# Design review: a minibinder against a Bacteroides cyclic nucleotide-binding domain-containing protein

The target is a cyclic nucleotide-binding domain-containing protein from Bacteroides.

Target sequence: MEAYLKKLCFEYQVEEKEVKELLARMERVYLDKGETIASATMPEQSLYIIVSGILHTFTTQQGEDKTVRFLSEGDAILCYNTSKHSVKTLTRCVAYYISEDEIEELCATSITFSNLIRQMMEYQFYLKEEMSVNARKLTIRERYLSLLSEIPDILYRVPLKYITYYLGADVTSLGYLAGSCK

Starting binder: MSKKKKKLIKRLIELMIELTVIGGEVKEEYVESKEKQLAKMSEEELEKEVKELEALVAILDNN

All structures and binding changes here come from a computational model, and none is measured.

## The loop after helix 1 and the middle of helix 3

Trial 1. Gly24→Ala versus the starting binder, the first incumbent: weaker predicted binding. Binder Gly24 sits in the loop after helix 1 and has no stable contact with the target. With alanine there, the binder cannot be placed with confidence. Contacts do not explain this, but the loop may need a backbone shape that glycine adopts more easily.

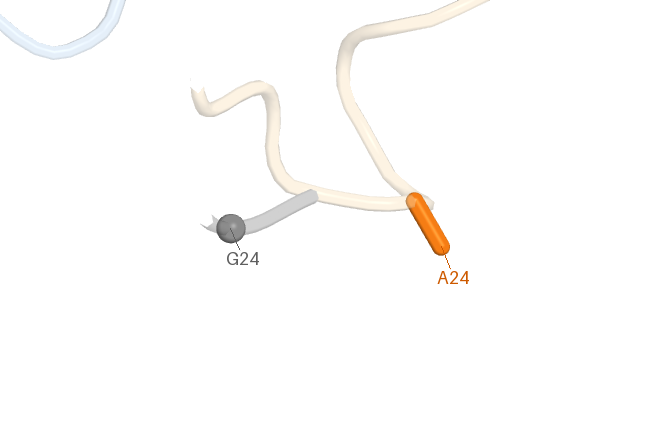
Gly24→Ala overlaid on the earlier pose, with the old side chain gray and the new one orange; target residues, blue in close-ups, are too distant to appear here. These views use one predicted model apiece and draw its polar contacts as dashes; the description keeps to bonds found in a majority of the models.

Trial 2. The predicted effect of Lys51→Thr + Glu54→Pro on binding is detrimental. On binder helix 3, Lys51 only grazes target Gly175 and Glu54 has no lasting partner. The variant has no reliable binding pose. Proline lacks the backbone hydrogen that a helix needs, making it the likelier cause, but the two mutations are not tested separately.

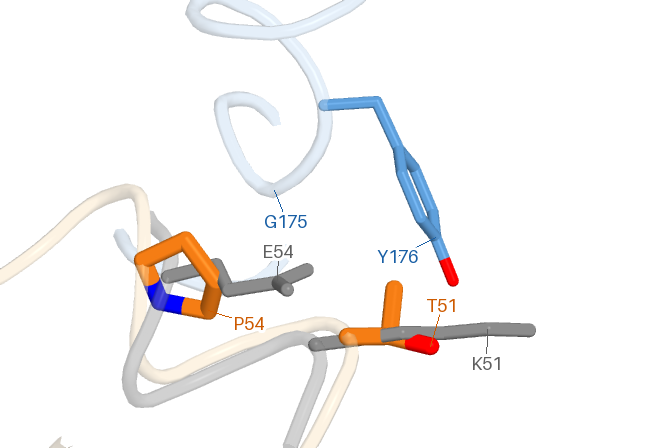
Lys51→Thr + Glu54→Pro overlaid on the earlier pose, with target Gly175 and Tyr176.

Trial 3. Should the binder carry Ala55→Glu, its affinity is expected to fall. The methyl group of binder Ala55, on helix 3, rests against target Val171 and Leu174. Glutamate leaves the pose uncertain, probably because a long, charged side chain fits poorly into this close hydrophobic contact.

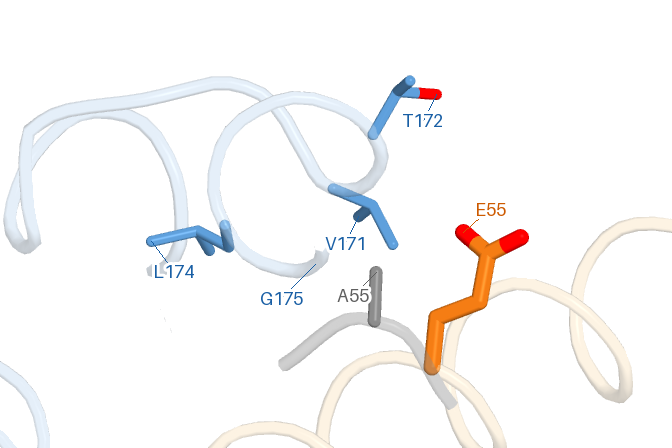
Ala55→Glu with target Val171, Thr172, Leu174 and Gly175.

## Helices 1 and 2 around target Tyr156

Trial 4. Met16→Lys versus the incumbent: stronger predicted binding. On binder helix 1, methionine lies against target Leu155 and Tyr156. Lysine keeps the Tyr156 contact and donates a hydrogen bond to the Leu155 backbone. The site seems to suit a carbon chain that can lie along the ring and end in a donor.

Elsewhere, binder Leu19 gains packing against target Tyr144, and binder Lys34 bonds to the backbone of target Tyr156. Binder Tyr30 loses its hydrogen bond to target Asp153, and binder Ile59 leaves target Leu174. Lys16 is carried forward.

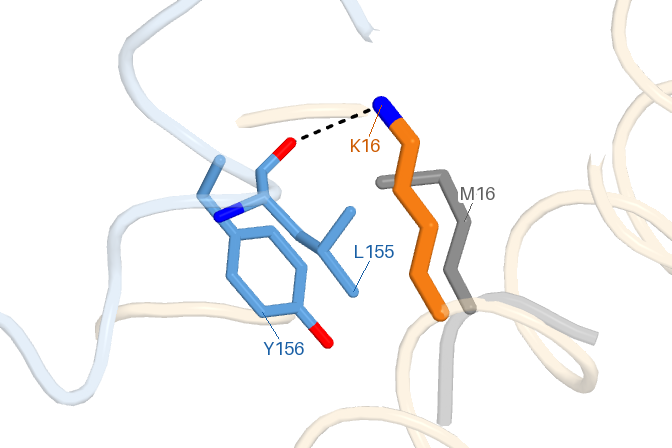
Met16→Lys with target Leu155 and Tyr156.

Trial 5. The modelled effect of Tyr30→Met on binding is unfavorable. From binder helix 2, methionine touches target Asp153 and Tyr156 just as tyrosine does. The losses appear on helix 1, where binder Leu19 and Ile22 stop packing against target Tyr144, so the cost may be indirect. Tyr30 stays.

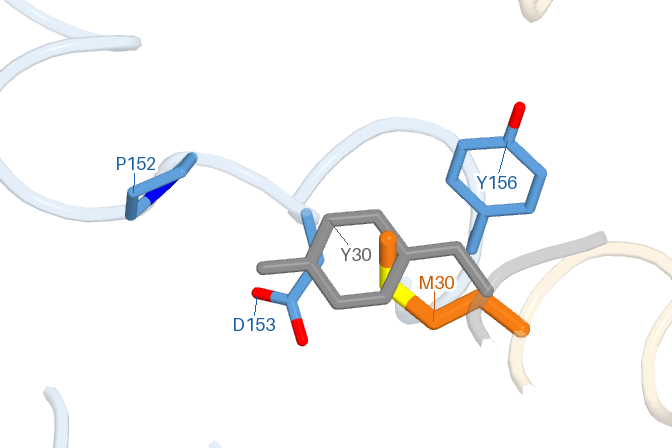
Tyr30→Met with target Pro152, Asp153 and Tyr156.

## The flanks at target Tyr144 and Gly175

Trial 6. Should the binder carry Ile22→Leu + Lys51→Asn, its affinity is predicted to rise. At the end of binder helix 1, Ile22 contacts target Tyr144 and Leu145, whereas leucine keeps only Tyr144. On binder helix 3, Lys51 has no consistent contact in this incumbent, while asparagine settles against target Gly175. Binder Tyr30 also reaches target Pro152 and binder Ile59 regains target Leu174, although binder Lys34 loses its hydrogen bond.

Leucine may fit the aromatic ring better, or the shorter asparagine may suit the surface over a glycine. Neither can be credited alone, and both join the incumbent.

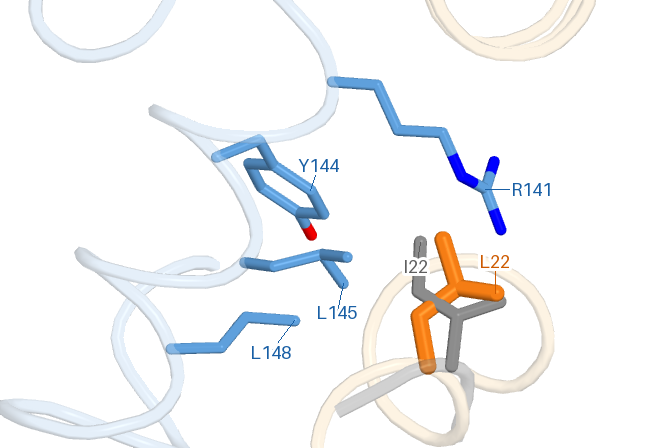
Ile22→Leu with target Arg141, Tyr144, Leu145 and Leu148.

## Helix 1, helix 2 and their connecting loop

Trial 7. Gly24→Ala versus the updated incumbent: much weaker predicted binding. Where glycine has no stable contact, alanine now touches target Pro152. Binder Tyr30 gives up that proline and hydrogen bonds to target Asp153. Alanine is thus costly in both backgrounds, which supports the idea that loop shape matters more here than an added contact.

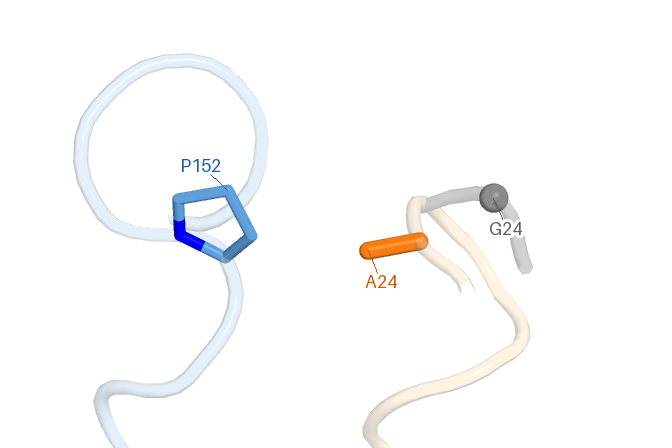
Gly24→Ala with target Pro152.

Trial 8. The computed effect of Thr20→Lys on binding is strongly detrimental. Binder Thr20, on helix 1, sits against target Tyr156, while lysine merely brushes target Leu145 and Leu148. The binder moves, bringing its Val21 onto target Leu155 and Tyr156 and its Glu52 onto target Leu160. It loses the Lys16 hydrogen bond, the Leu22 contact with target Tyr144 and the Tyr30 contact with target Pro152. A long, charged side chain apparently cannot use the space that threonine fills.

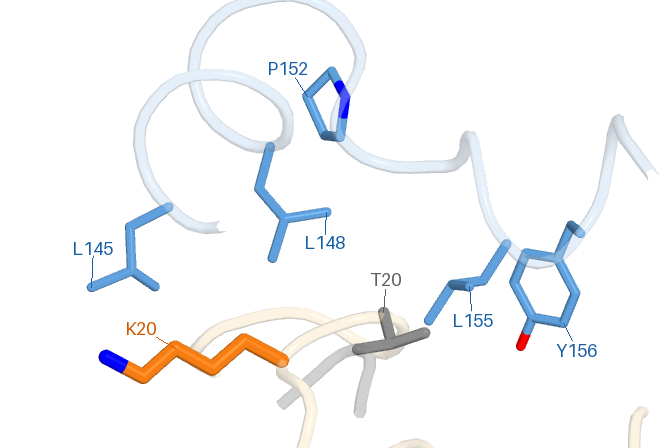
Thr20→Lys with target Leu145, Leu148, Pro152, Leu155 and Tyr156.

Trial 9. Should the binder carry Leu22→Lys, its affinity is expected to fall sharply. Hydrophobic packing against target Tyr144 gives way to a positive charge near target Arg141, and binder Tyr30 loses target Pro152 and Asp153. Repulsion combined with lost packing is the likely reason.

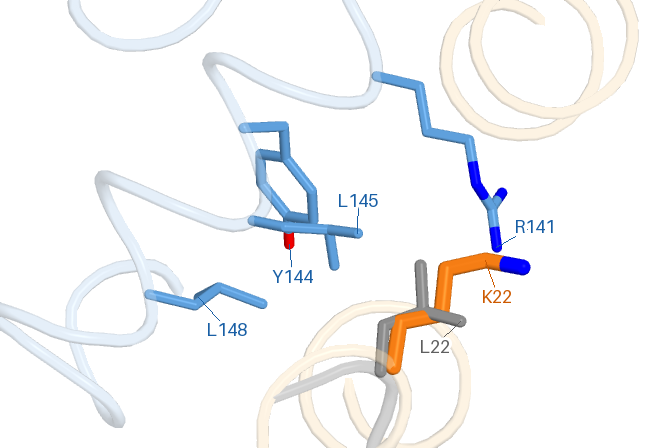
Leu22→Lys with target Arg141, Tyr144, Leu145 and Leu148.

Trial 10. Tyr30→Ile versus the incumbent: roughly equivalent predicted binding. Tyrosine spans target Pro152, Asp153 and Tyr156, but the smaller isoleucine reaches only Tyr156. Binder Lys34 recovers its bond to that residue's backbone, perhaps offsetting the loss. The incumbent is kept.

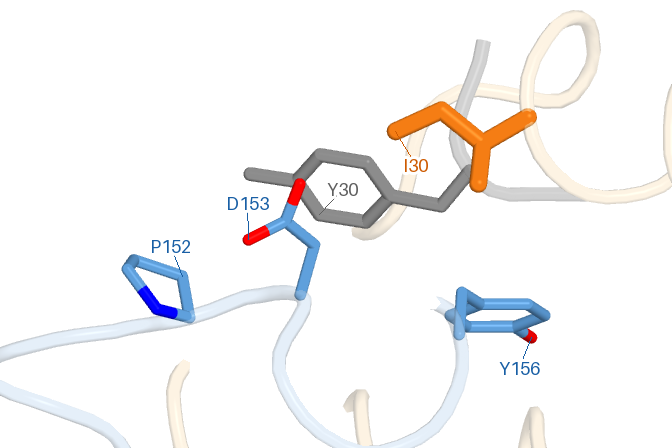
Tyr30→Ile with target Pro152, Asp153 and Tyr156.

Trial 11. The predicted effect of Lys16→Arg on binding is highly unfavorable. Arginine retains the charge and the contact with target Tyr156, but misses the hydrogen bond to target Leu155. Binder Leu22 also leaves target Tyr144, and binder Tyr30 leaves target Pro152 and Asp153. The benefit of lysine therefore seems to depend on the reach and shape of its tip.

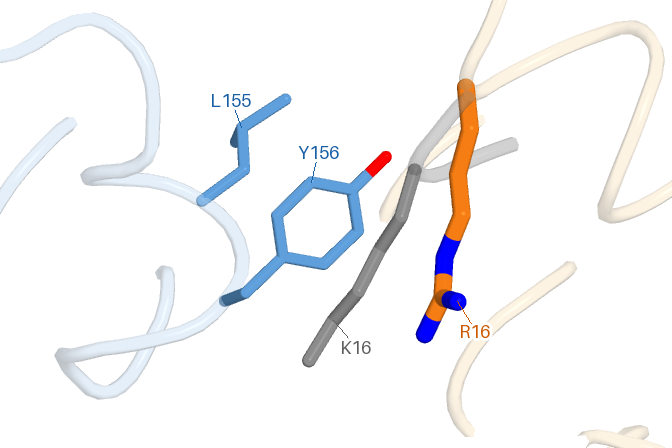
Lys16→Arg with target Leu155 and Tyr156.

Trial 12. Should the binder carry Tyr30→Asp, its modelled affinity holds about steady. Aspartate keeps none of the ring's contacts with target Pro152, Asp153 and Tyr156, and forms no stable ones of its own. Those contacts appear dispensable, which fits an indirect cause for the earlier methionine result. The incumbent retains Tyr30.

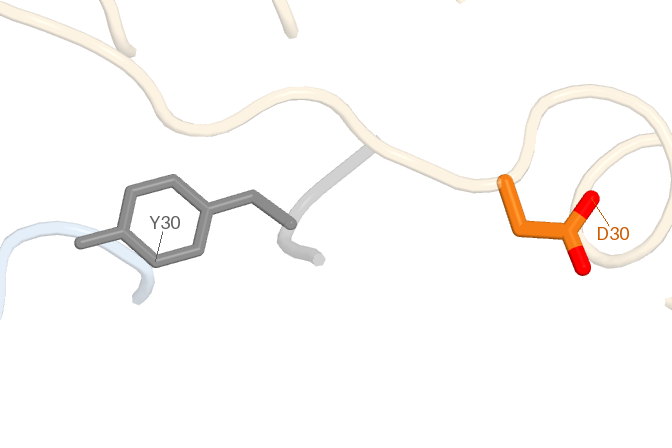
Tyr30→Asp with the old binder overlaid on the new pose and no target residue near enough to draw.

## Helix 3 along target Val171 and Leu174

Trial 13. Leu56→Tyr versus the incumbent: far weaker predicted binding. Binder Leu56 rests on target Val171, and tyrosine leaves no dependable pose. Its rigid ring and polar hydroxyl may be too much for a space that suits leucine.

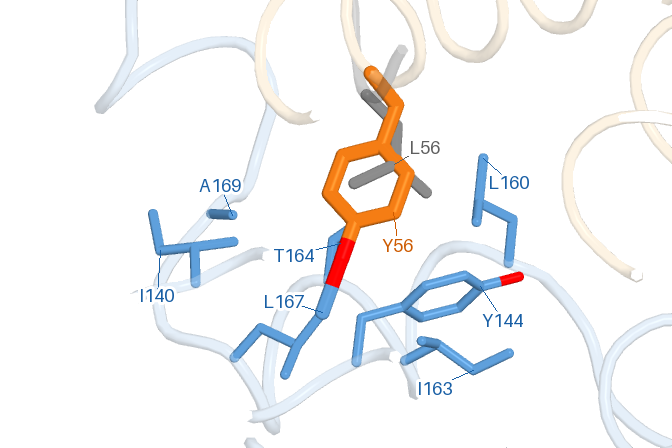
Leu56→Tyr with target Ile140, Tyr144, Leu160, Ile163, Thr164, Leu167 and Ala169.

Trial 14. The computed effect of Glu52→Phe on binding is detrimental. Binder Glu52 lies against target Val171 and hydrogen bonds to target Thr172. Phenylalanine trades that bond for broad contact with target Leu160, Thr164, Ala169, Asp170, Val171 and Leu174, and the binder changes position.

Binder Tyr30 and Lys34 gain hydrogen bonds and binder Glu49 meets target Leu160. However, binder Lys16 loses its bond, and binder Leu22 and Tyr30 leave target Tyr144 and Pro152, respectively. The extra packing apparently does not repay these losses.

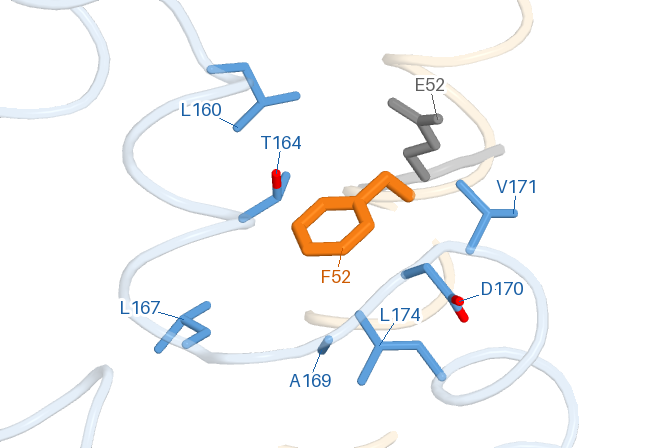
Glu52→Phe with target Leu160, Thr164, Leu167, Ala169, Asp170, Val171 and Leu174.

Trial 15. Should the binder carry Glu52→Val, its affinity is predicted to fall. Valine keeps target Val171 and adds target Leu160, but cannot hydrogen bond to target Thr172. Binder Lys34 regains its bond, while binder Tyr30 loses target Pro152 and binder Ile59 loses target Ala169. Both hydrophobic replacements give up the Thr172 bond, suggesting that it is worth preserving.

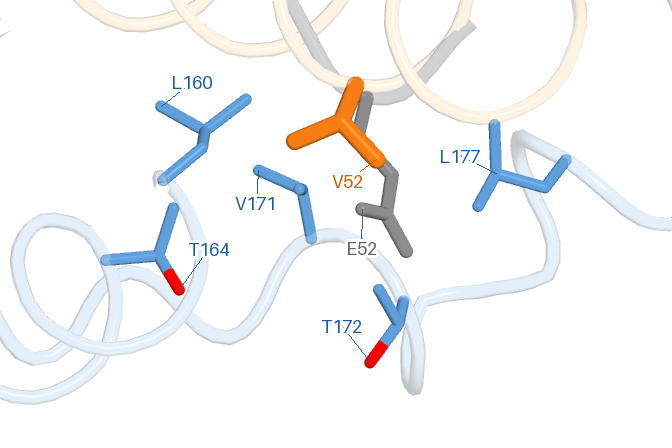
Glu52→Val with target Leu160, Thr164, Val171, Thr172 and Leu177.

Trial 16. Leu56→Val versus the incumbent: much weaker modelled binding. Leucine reaches target Val171, whereas the valine variant cannot be positioned reliably. Valine is shorter and less suited to a helix. Since both a larger and a smaller residue fare badly, this position probably depends on shape as well as hydrophobicity.

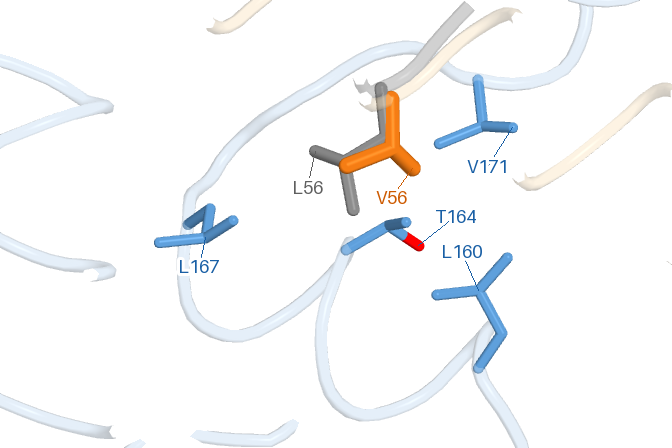
Leu56→Val with target Leu160, Thr164, Leu167 and Val171.

Trial 17. The predicted effect of Ala58→Ile on binding is favorable. Binder Ala58 has no persistent contact in the incumbent, while isoleucine extends to target Leu174. Binder Lys34 regains its bond to target Tyr156, and binder Asn63 forms a backbone-to-backbone hydrogen bond with target Ile140. The added hydrophobic contact may steady the end of helix 3. Ile58 is carried forward.

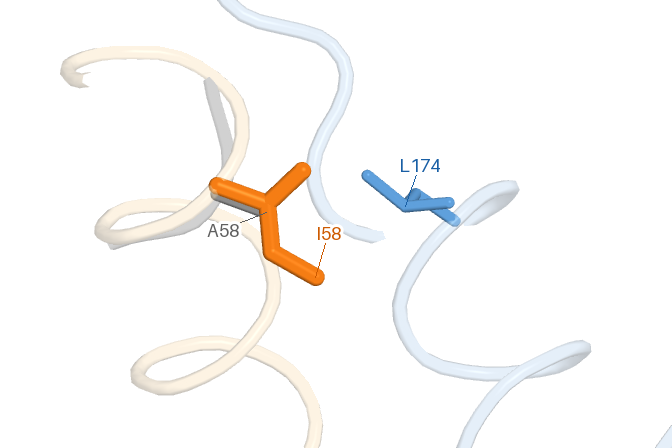
Ala58→Ile with target Leu174.

## The whole interface

The best design carries Met16→Lys + Ile22→Leu + Lys51→Asn + Ala58→Ile. It is predicted to bind far more strongly than the starting binder, and its interface is modelled with confidence.

Final binder: MSKKKKKLIKRLIELKIELTVLGGEVKEEYVESKEKQLAKMSEEELEKEVNELEALVIILDNN

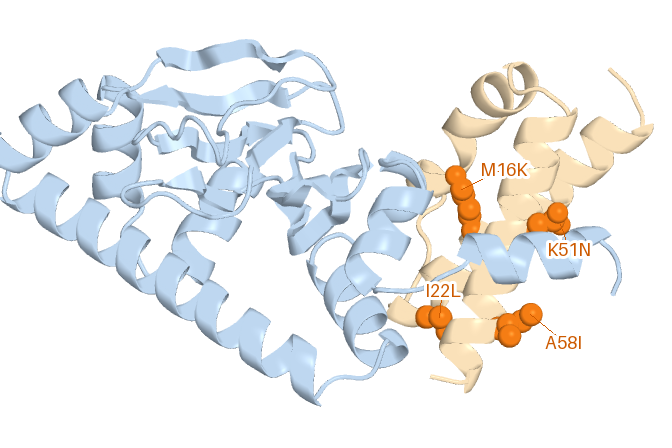
The final complex, with the target pale blue, the binder pale orange and the side chains that differ from the start as orange spheres.

Around target Tyr144, Leu155 and Tyr156, the predictions favor a binder with lysine at 16 to bond to the target backbone, compact threonine at 20 and an aliphatic residue at 22. Binder Leu19 and Lys34 also contact this patch but are not varied. Glycine is preferred to alanine at binder position 24. Position 30 tolerates isoleucine or aspartate, although methionine is unfavorable in an earlier background.

Along target Val171 to Gly175, they favor a hydrogen-bonding glutamate at binder position 52, small alanine at 55, leucine at 56 and a larger hydrophobic residue, isoleucine, at 58. Binder Asn51 is supported only together with Leu22. Binder Ile59 and Leu60 cover target Ile140, and binder Asp61 forms a salt bridge with target Arg141, though no trial tests these positions.

The predictions argue against arginine at binder position 16, lysine at 20 or 22, glutamate at 55, resizing Leu56 and probably proline within helix 3. They also disfavor extra hydrophobic contact at 52 when it costs the hydrogen bond to target Thr172.